# Side-chain swaps in a minibinder against a bacterial N-acetyltransferase domain-containing protein

The surface that the binder covers on its target, a bacterial N-acetyltransferase domain-containing protein, has two parts. One is an exposed helix on which nonpolar side chains sit among charged ones. The other is a neighboring region of strands and loops that offers aromatic rings, polar side chains and backbone groups available for hydrogen bonding.

Target sequence: MLETPRLILRQWQLTDQQAFIAMGQDPDVMHYFPKCLSKEESLKFIEAVTEIIQRQGWGFWAVELKTTGQFIGFVGLHEQATQFDFSPCVEIGWRLTKSFWRQGYATEAAQAALDYAFHTLQLEKVVSFTAVANHPSEAVMQKLGMNKVGEFNHPKLPAQHHLERHVLYELKKPSA

Starting sequence of the 67-residue minibinder: MEGLTFDEGLRLLPELYAEYKRRRAEARRGPRSEEEEREDRELDERQQAVINFLNEELGKYSFYNRQ

Computed backbone of the complex, before any changes:
């Protein structure tokens, strides 16, 4: 569990499922992803991230707003062992429900995840990437102090797919 | 993870973790033989392989980074 001024990053729980299913079916939330998710796909996502966190203690954490106890999405770290030319690496990522966008929540939670990556996991760097058109998420990478290091074509998308081209950012462990 | 489906990986990881916990409890009770240490390493490697597989499969169900 990680804590910020407004947020708790925690293990997933049963009450998160309905909101996460709704996020995966929302075309605005999923705009920069190849497709929306079915209910079954969303539940499998939750089961996988739940088991990964249970085994290793970190991953894509559920994000809860302290004042209401409401689930607002996920933020966390994801191991990318072999998929990319820049693998192995650890990726930071986020997806919030639409009503919680543009309030600094993604940046706040992601900063806590980065601190965990560098101080608890002792990682030398963390990466983040998104489709080139996803300017709002690229802005979060910039607010986190990450540096753009290139572009690449996502290997899971077919050539000429409109989301194929991604920007790649990284943040190296701060000098201590 | 030759031939592993996503559903099989989801079922396998908790089982491997339960076995991992049992072996950690055994290790606290006394020294491990060379064979037991080898088996412990193989279990750790298999757990990590399933985690890597599940992480890769998660990419099929979503791409991340929506503020």
């Amino acid at each position: 569990m990680l804590e910020t001024p407004r947020l708790i990053l925690r293990q997933w729980q049963l009450t998160d499922q309905q909101a996460f299913i709704a996020m995966g079916q929302d075309p605005d939330v999923m705009h920069y992803f190849p497709k929306c998710l079915s209910k079954e796909e969303s539940l499998k996502f939750i089961e996988a991230v739940t088991e990964i966190i249970q085994r290793q203690g970190w991953g894509f954490w559920a994000v809860e707003l302290k004042t209401t106890g409401q689930f607002i999405g996920f933020v966390g770290l994801h191991e990318q062992a072999t998929q990319f030319d820049f693998s192995p690496c650890v990726e930071i990522g986020w997806r919030l429900t639409k009503s919680f966008w543009r309030q600094g929540y993604a940046t706040e939670a992601a900063q806590a995840a980065l601190d965990y990556a560098f101080h608890t996991l002792q990682l030398e760097k963390v990466v983040s990437f998104t489709a080139v058109a996803n300017h709002p998420s690229e802005a979060v990478m910039q607010k986190l102090g990450m540096n753009k290091v290139g572009e690449f074509n996502h290997p899971k998308l077919p050539a000429q797919h409109h989301l194929e081209r991604h920007v790649l950012y990284e943040l190296k462990k701060p000098s201590a | 993870m030759e031939g592993l489906t996503f559903d099989e990986g989801l079922r396998l990881l908790p089982e491997l973790y339960a076995e991992y916990k049992r072996r950690r409890a055994e290790a606290r009770r006394g020294p491990r033989s060379e064979e037991e240490e080898r088996e412990d390493r193989e279990l750790d490697e298999r757990q990590q392989a399933v985690i890597n597989f599940l992480n890769e499969e998660l990419g099929k169900y979503s791409f991340y980074n929506r503020q």

All structures and binding outcomes here are computed predictions, not experimental measurements.

In the starting design, the binder's first helix lies along the target helix from Lys44 to Arg55. Its second helix meets that same helix and extends toward target His78 and Glu79, while its terminal loop, Ser62 to Gln67, reaches among the target's strands and loops. Each trial applies one or more swaps to the current lead, initially the starting design, and is judged against it.

## Trial 1: G59D

The swap G59D, in the second helix, is predicted to stabilize the complex. Binder Gly59 has no persistent partner, whereas Asp59 hydrogen-bonds to target Gln80 and Gln83. A carboxylate readily accepts hydrogen bonds from glutamine amides, which plausibly explains the gain. Elsewhere, binder Asp44 forms a salt bridge with target Arg55, and binder Glu56 loses one with target Lys156. This design becomes the current lead.

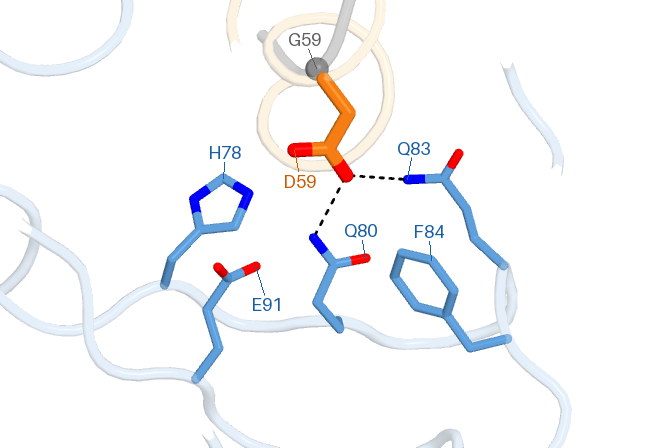
The G59D site, with the old residue in gray, the new side chain in orange, and target His78, Gln80, Gln83, Phe84 and Glu91 in blue. These views use one predicted model apiece and draw its polar contacts as dashes; the text follows the consensus of the predictions, so the two can differ.

## Trial 2: Y64F and N65M

Together, the loop swaps Y64F and N65M are computed to be unfavorable. Binder Tyr64 rests among target Phe45, Phe60, Phe74, His78 and Glu91, but Phe64 moves to a patch that includes target Tyr32, Phe33 and Pro34. Binder Met65 lacks the hydrogen bonds that Asn65 makes to target Trp94, Ser128 and Phe129. Losing this polar network may be costly, although the trial does not separate the two swaps.

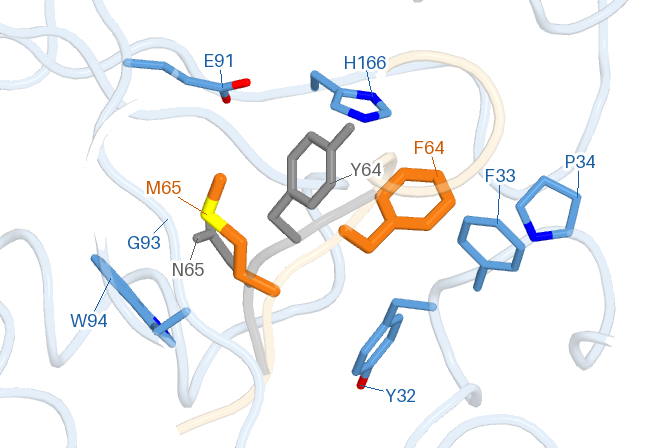
Y64F and N65M, shown with target Tyr32, Phe33, Pro34, Glu91, Gly93, Trp94 and His166.

## Trial 3: K60V and R66L

Pairing K60V in the second helix with R66L in the loop is predicted to diminish binding. Binder position 60 touches target Lys156 with either side chain. Binder Arg66 lies against target Tyr32, Phe33 and Trp101, among others, and hydrogen-bonds to the backbone of target Asp28, whereas Leu66 holds no lasting contact. The binder also shifts on the target. Leucine's shorter reach and lack of side-chain donors offer a likely explanation, though K60V may contribute.

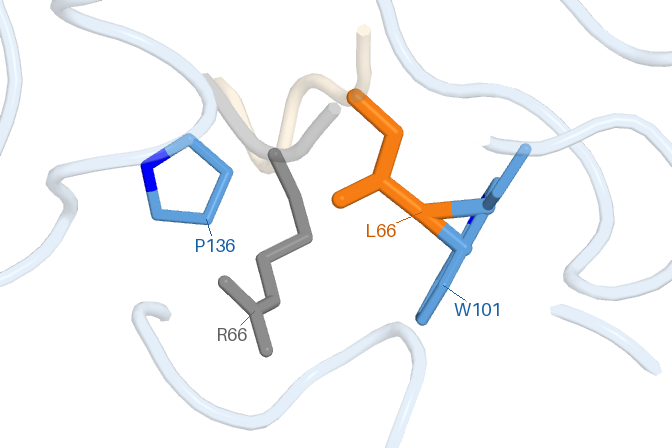
R66L near target Trp101 and Pro136, with the old binder superimposed on the new pose.

## Trial 4: Y64I

On its own, Y64I is predicted to destabilize the complex. Binder Ile64 leaves the tyrosine's site around target Phe45, Phe60 and Phe74 and touches target Tyr32 and Phe33 instead. The hydrogen bond from binder Ser62 to target Arg95 also disappears. A short, branched side chain probably cannot replace the broad face of a ring in these aromatic surroundings.

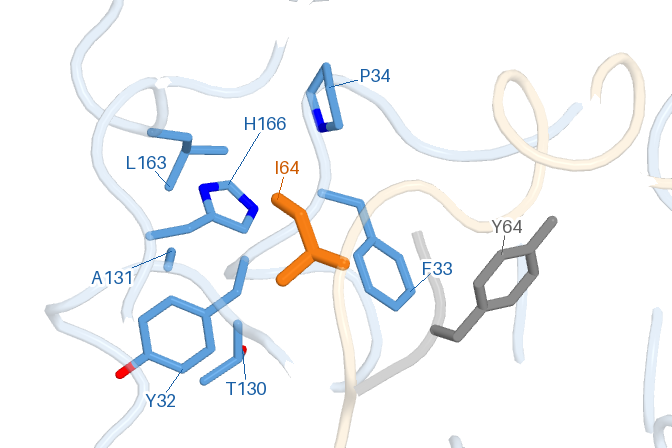
Y64I with target residues including Tyr32, Phe33 and Pro34, the old binder overlaid on the new pose.

## Trial 5: Y64Q

The swap Y64Q is computed to be unfavorable. Binder Gln64 stays beside target Phe60 and Phe74 but gives up the tyrosine's contacts with target Phe45, His78 and Glu91. Since neither an aliphatic nor an amide side chain matches tyrosine, the aromatic ring appears to be what matters here.

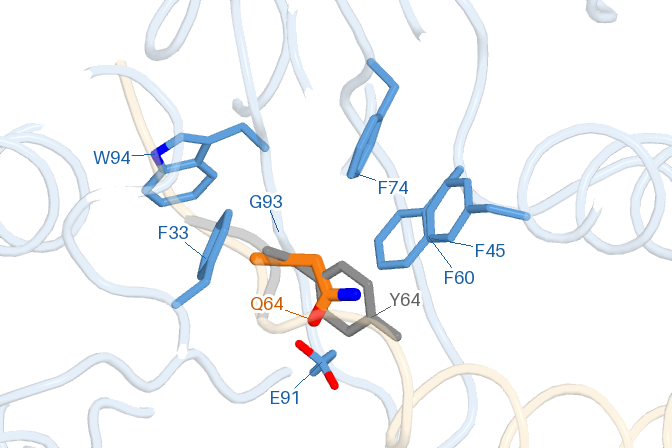
Y64Q among target residues including Phe45, Phe60, Phe74 and Glu91.

## Trial 6: Y61N

Near the end of the second helix, Y61N is predicted to diminish binding sharply. Binder Tyr61 leans against target Glu41, while Asn61 only grazes target Lys35. Distant contacts vanish too, including those of binder Leu10 with target Ala48 and binder Pro14 with target Glu51. The local change alone hardly explains so large a penalty, so the ring may help to seat the binder as a whole.

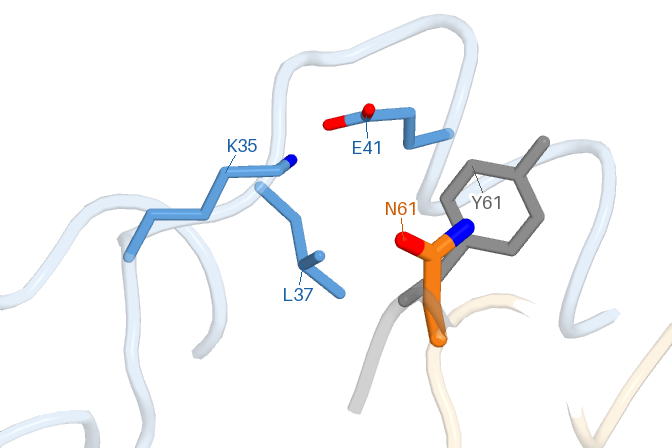
Y61N beside target Lys35, Leu37 and Glu41.

## Trial 7: L58F and N65K

The combination of L58F in the second helix and N65K in the loop is predicted to destabilize the complex. Binder Phe58 retains the leucine's partners, target Phe45, Ala48, Val49 and His78, and adds Ile52. Binder Lys65 gains a salt bridge with target Glu91 but loses the hydrogen bonds to target Trp94 and Ser128. Binder Asp59 also loses its bond to target Gln80. The new contacts may not repay the cost of burying a charge or accommodating a larger side chain, but neither swap can be singled out.

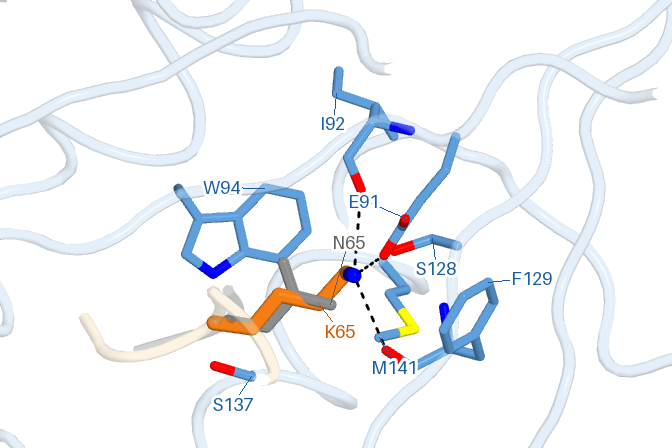
N65K with target Glu91, Ile92, Trp94, Ser128, Phe129, Ser137 and Met141.

## Trial 8: F63L and N65S

Introduced together, F63L and N65S are computed to be unfavorable. Binder Phe63 spans target Phe33, Pro34, His154 and Leu157, of which Leu63 retains only His154. Binder Ser65 merely brushes target Trp94 and Thr130, without the asparagine's hydrogen bonds. Both smaller side chains loosen the loop's hold in the model, and either could account for the result.

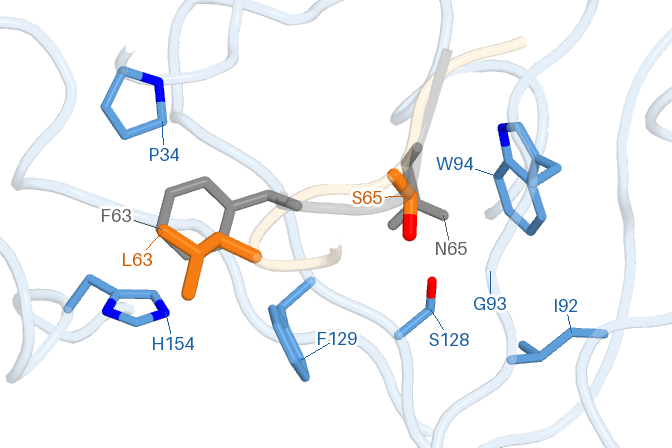
F63L and N65S with target residues including Pro34, Trp94, Ser128, Phe129 and His154.

## Trial 9: N65T and Q67I

The loop swaps N65T and Q67I are predicted to destabilize the complex severely. Binder Thr65 makes only glancing contacts in place of the asparagine's hydrogen bonds. Binder Ile67 settles against target Tyr32 and Trp101, away from the glutamine's partners, target Arg102 and Val140. The first helix also loses contacts with target Ala48 and Glu51, suggesting that the pair disturbs the fit well beyond the loop. The current lead still carries G59D alone.

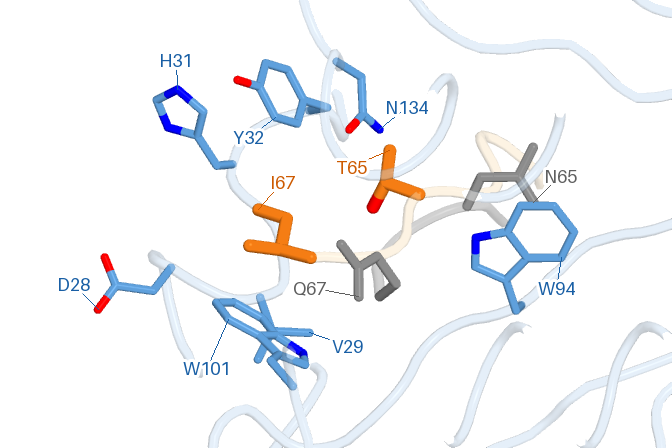
N65T and Q67I with target residues including Val29, Tyr32, Trp94, Trp101 and Asn134.

## Trial 10: L10I

In the first helix, L10I is predicted to boost binding. Binder Leu10 touches target Glu47 and Ala48, while Ile10 keeps only Glu47. Binder Asp59 gains close contact with target Gln83, but salt bridges to target Lys44 and Arg55 are lost. These contacts do not readily explain the improvement. The swap joins G59D in the current lead.

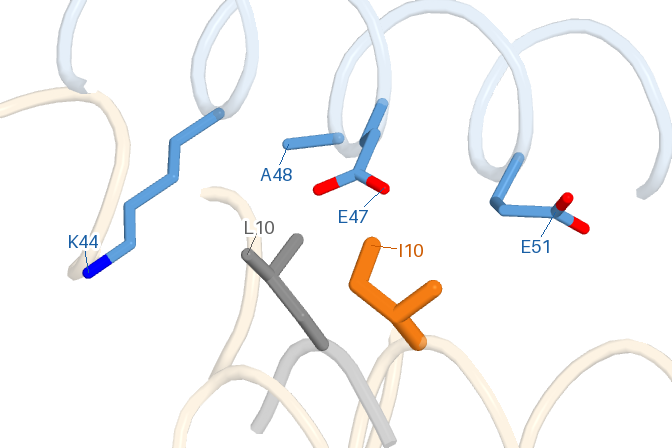
L10I alongside target Lys44, Glu47, Ala48 and Glu51.

## Trial 11: I51K and E56K

Placing lysines in the second helix through I51K and E56K is computed to be unfavorable. Binder Lys51 trades the isoleucine's contact with target Arg55 for a hydrogen bond to target Gln56 and a salt bridge with target Glu79. Binder position 56 only skims target Thr82 before and after, and binder Asn55 loses its hydrogen bond to target His78. The new polar pairs must compete with water and may be worth less than the contacts they displace.

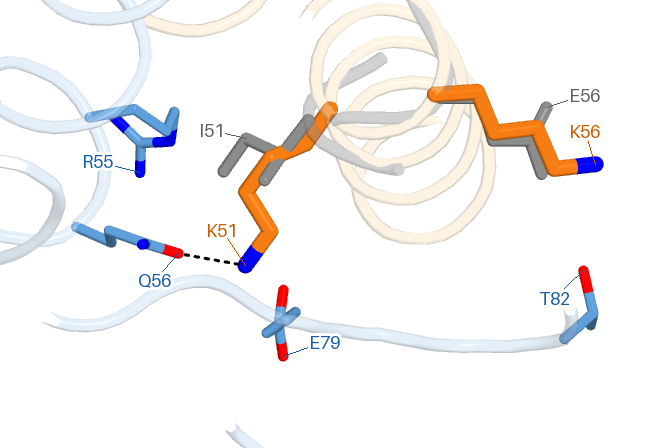
I51K and E56K with target Arg55, Gln56, Glu79 and Thr82.

## Trial 12: I10K

The swap I10K is predicted to diminish binding greatly. Binder Lys10 remains against target Glu47 and even forms a salt bridge with it. However, binder Phe6 loses target Ala48, and binder Pro14 loses target Glu51. A nonpolar residue at position 10 seems to support the fit between the helices in a way that a complementary charge cannot.

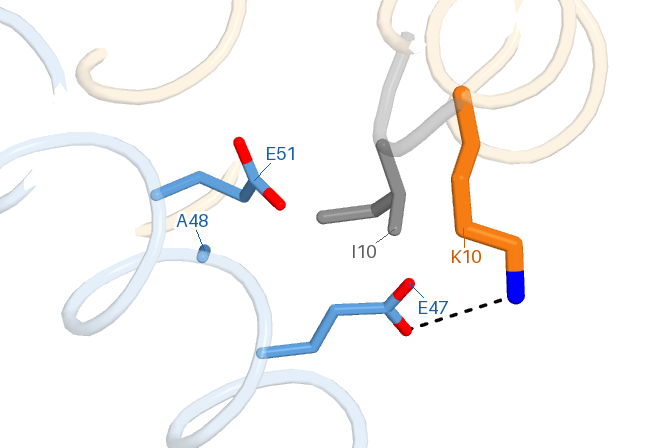
I10K next to target Glu47, Ala48 and Glu51.

## Trial 13: L13E

One turn farther along the first helix, L13E is computed to be strongly unfavorable. Binder Leu13 lies across target Glu51 and Arg55, whereas Glu13 scarcely reaches Arg55. Binder Phe6 and Pro14 again lose target Ala48 and Glu51, respectively. Leucine probably covers the hydrocarbon portions of the charged target side chains, while a carboxylate is costly to desolvate and may be repelled by target Glu51.

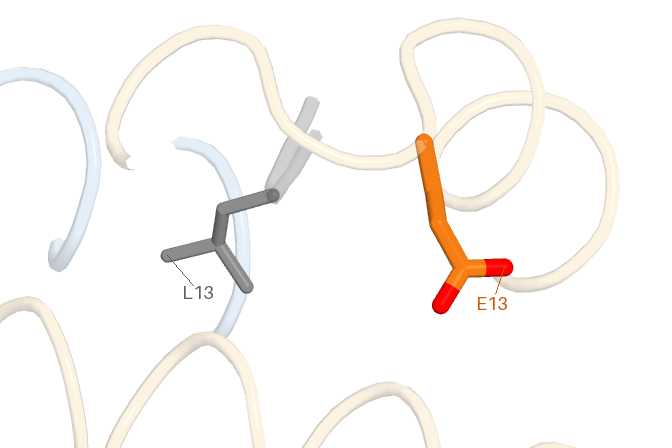
L13E, with the old binder overlaid on the new pose and no target residue near enough to be drawn.

## Trial 14: L58I and Y64F

Made together, L58I and Y64F are predicted to stabilize the complex. Binder Ile58 keeps target Phe45, Ala48, Val49 and His78 and also reaches target Phe60. Binder Phe64 leaves the tyrosine's site, which includes that same Phe60, for target Phe33, Pro34, His154 and Leu157. Binder Tyr20 also gains contact with target Arg55.

The swaps may be complementary, with isoleucine covering part of the surface that the ring vacates. Because Y64F also belongs to the unfavorable pair in trial 2 and neither swap is tested alone, the credit goes to the combination. Both enter the current lead.

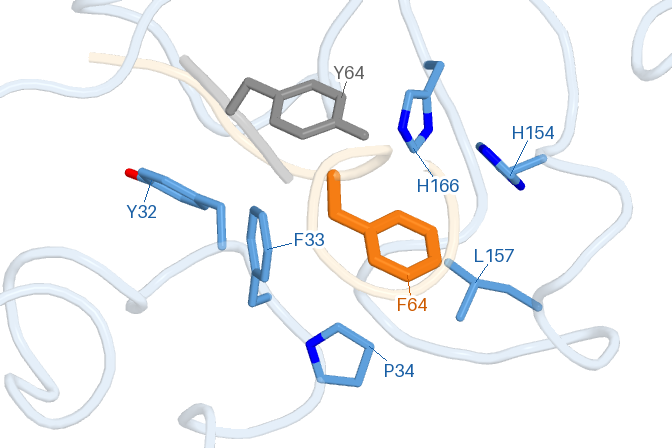
Y64F with target Tyr32, Phe33, Pro34, His154, Leu157 and His166, the old binder superimposed on the new pose.

## Trial 15: Y17T

The first-helix swap Y17T is predicted to diminish binding. Binder Tyr17 and Thr17 both touch target Arg55, although binder Ile10 loses a contact with target Glu51 after the swap. A ring can cover more of an arginine than threonine can, which may explain a difference that the contacts alone leave unclear. Tyr17 is retained.

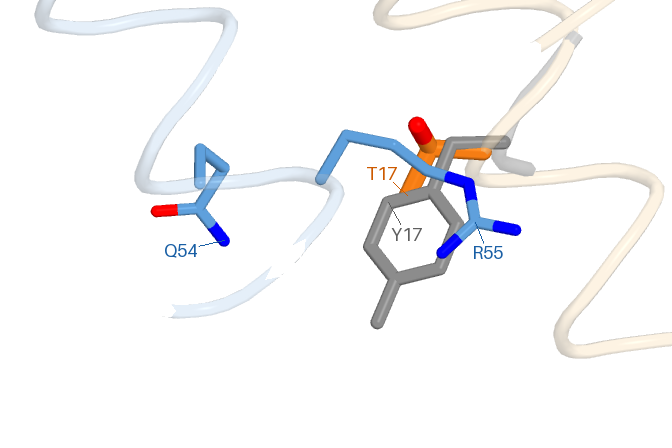
Y17T beside target Gln54 and Arg55.

## The resulting design

The best design overall comes from trial 14 and carries L10I, L58I, G59D and Y64F. It is computed to be far more favorable than the starting design, and its interface is modelled with confidence.

Final sequence: MEGLTFDEGIRLLPELYAEYKRRRAEARRGPRSEEEEREDRELDERQQAVINFLNEEIDKYSFFNRQ

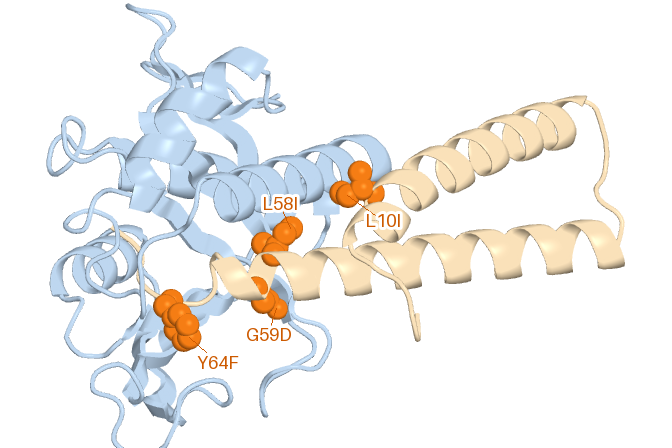
The whole final complex, with the target in pale blue, the binder in pale orange, and the side chains that differ from the start as orange spheres.

## What this target wants from a binder

Along the target helix from Lys44 to Arg55, the predictions favor nonpolar and aromatic binder side chains despite the surface charge: isoleucine at position 10, leucine at 13 and tyrosine at 17. In the binder's second helix, they favor Asp59 as a hydrogen-bond acceptor for target Gln80 and Gln83, and the large ring of Tyr61 near target Glu41. They also favor binder Ile58 against the hydrophobic patch around target Phe45 and Phe60, when it is paired with binder Phe64.

In the binder's loop, the predictions favor an aromatic ring at position 64. They support keeping Phe63, Asn65, Arg66 and Gln67 more tentatively, since those residues change only in paired swaps and their partners shift in the final model.

The changes that the predictions most strongly discourage in the binder are lysine at 10, glutamate at 13, asparagine at 61, and threonine at 65 combined with isoleucine at 67. A new salt bridge is no guarantee of a gain: every trial in which an introduced lysine pairs with a target glutamate is predicted to diminish binding.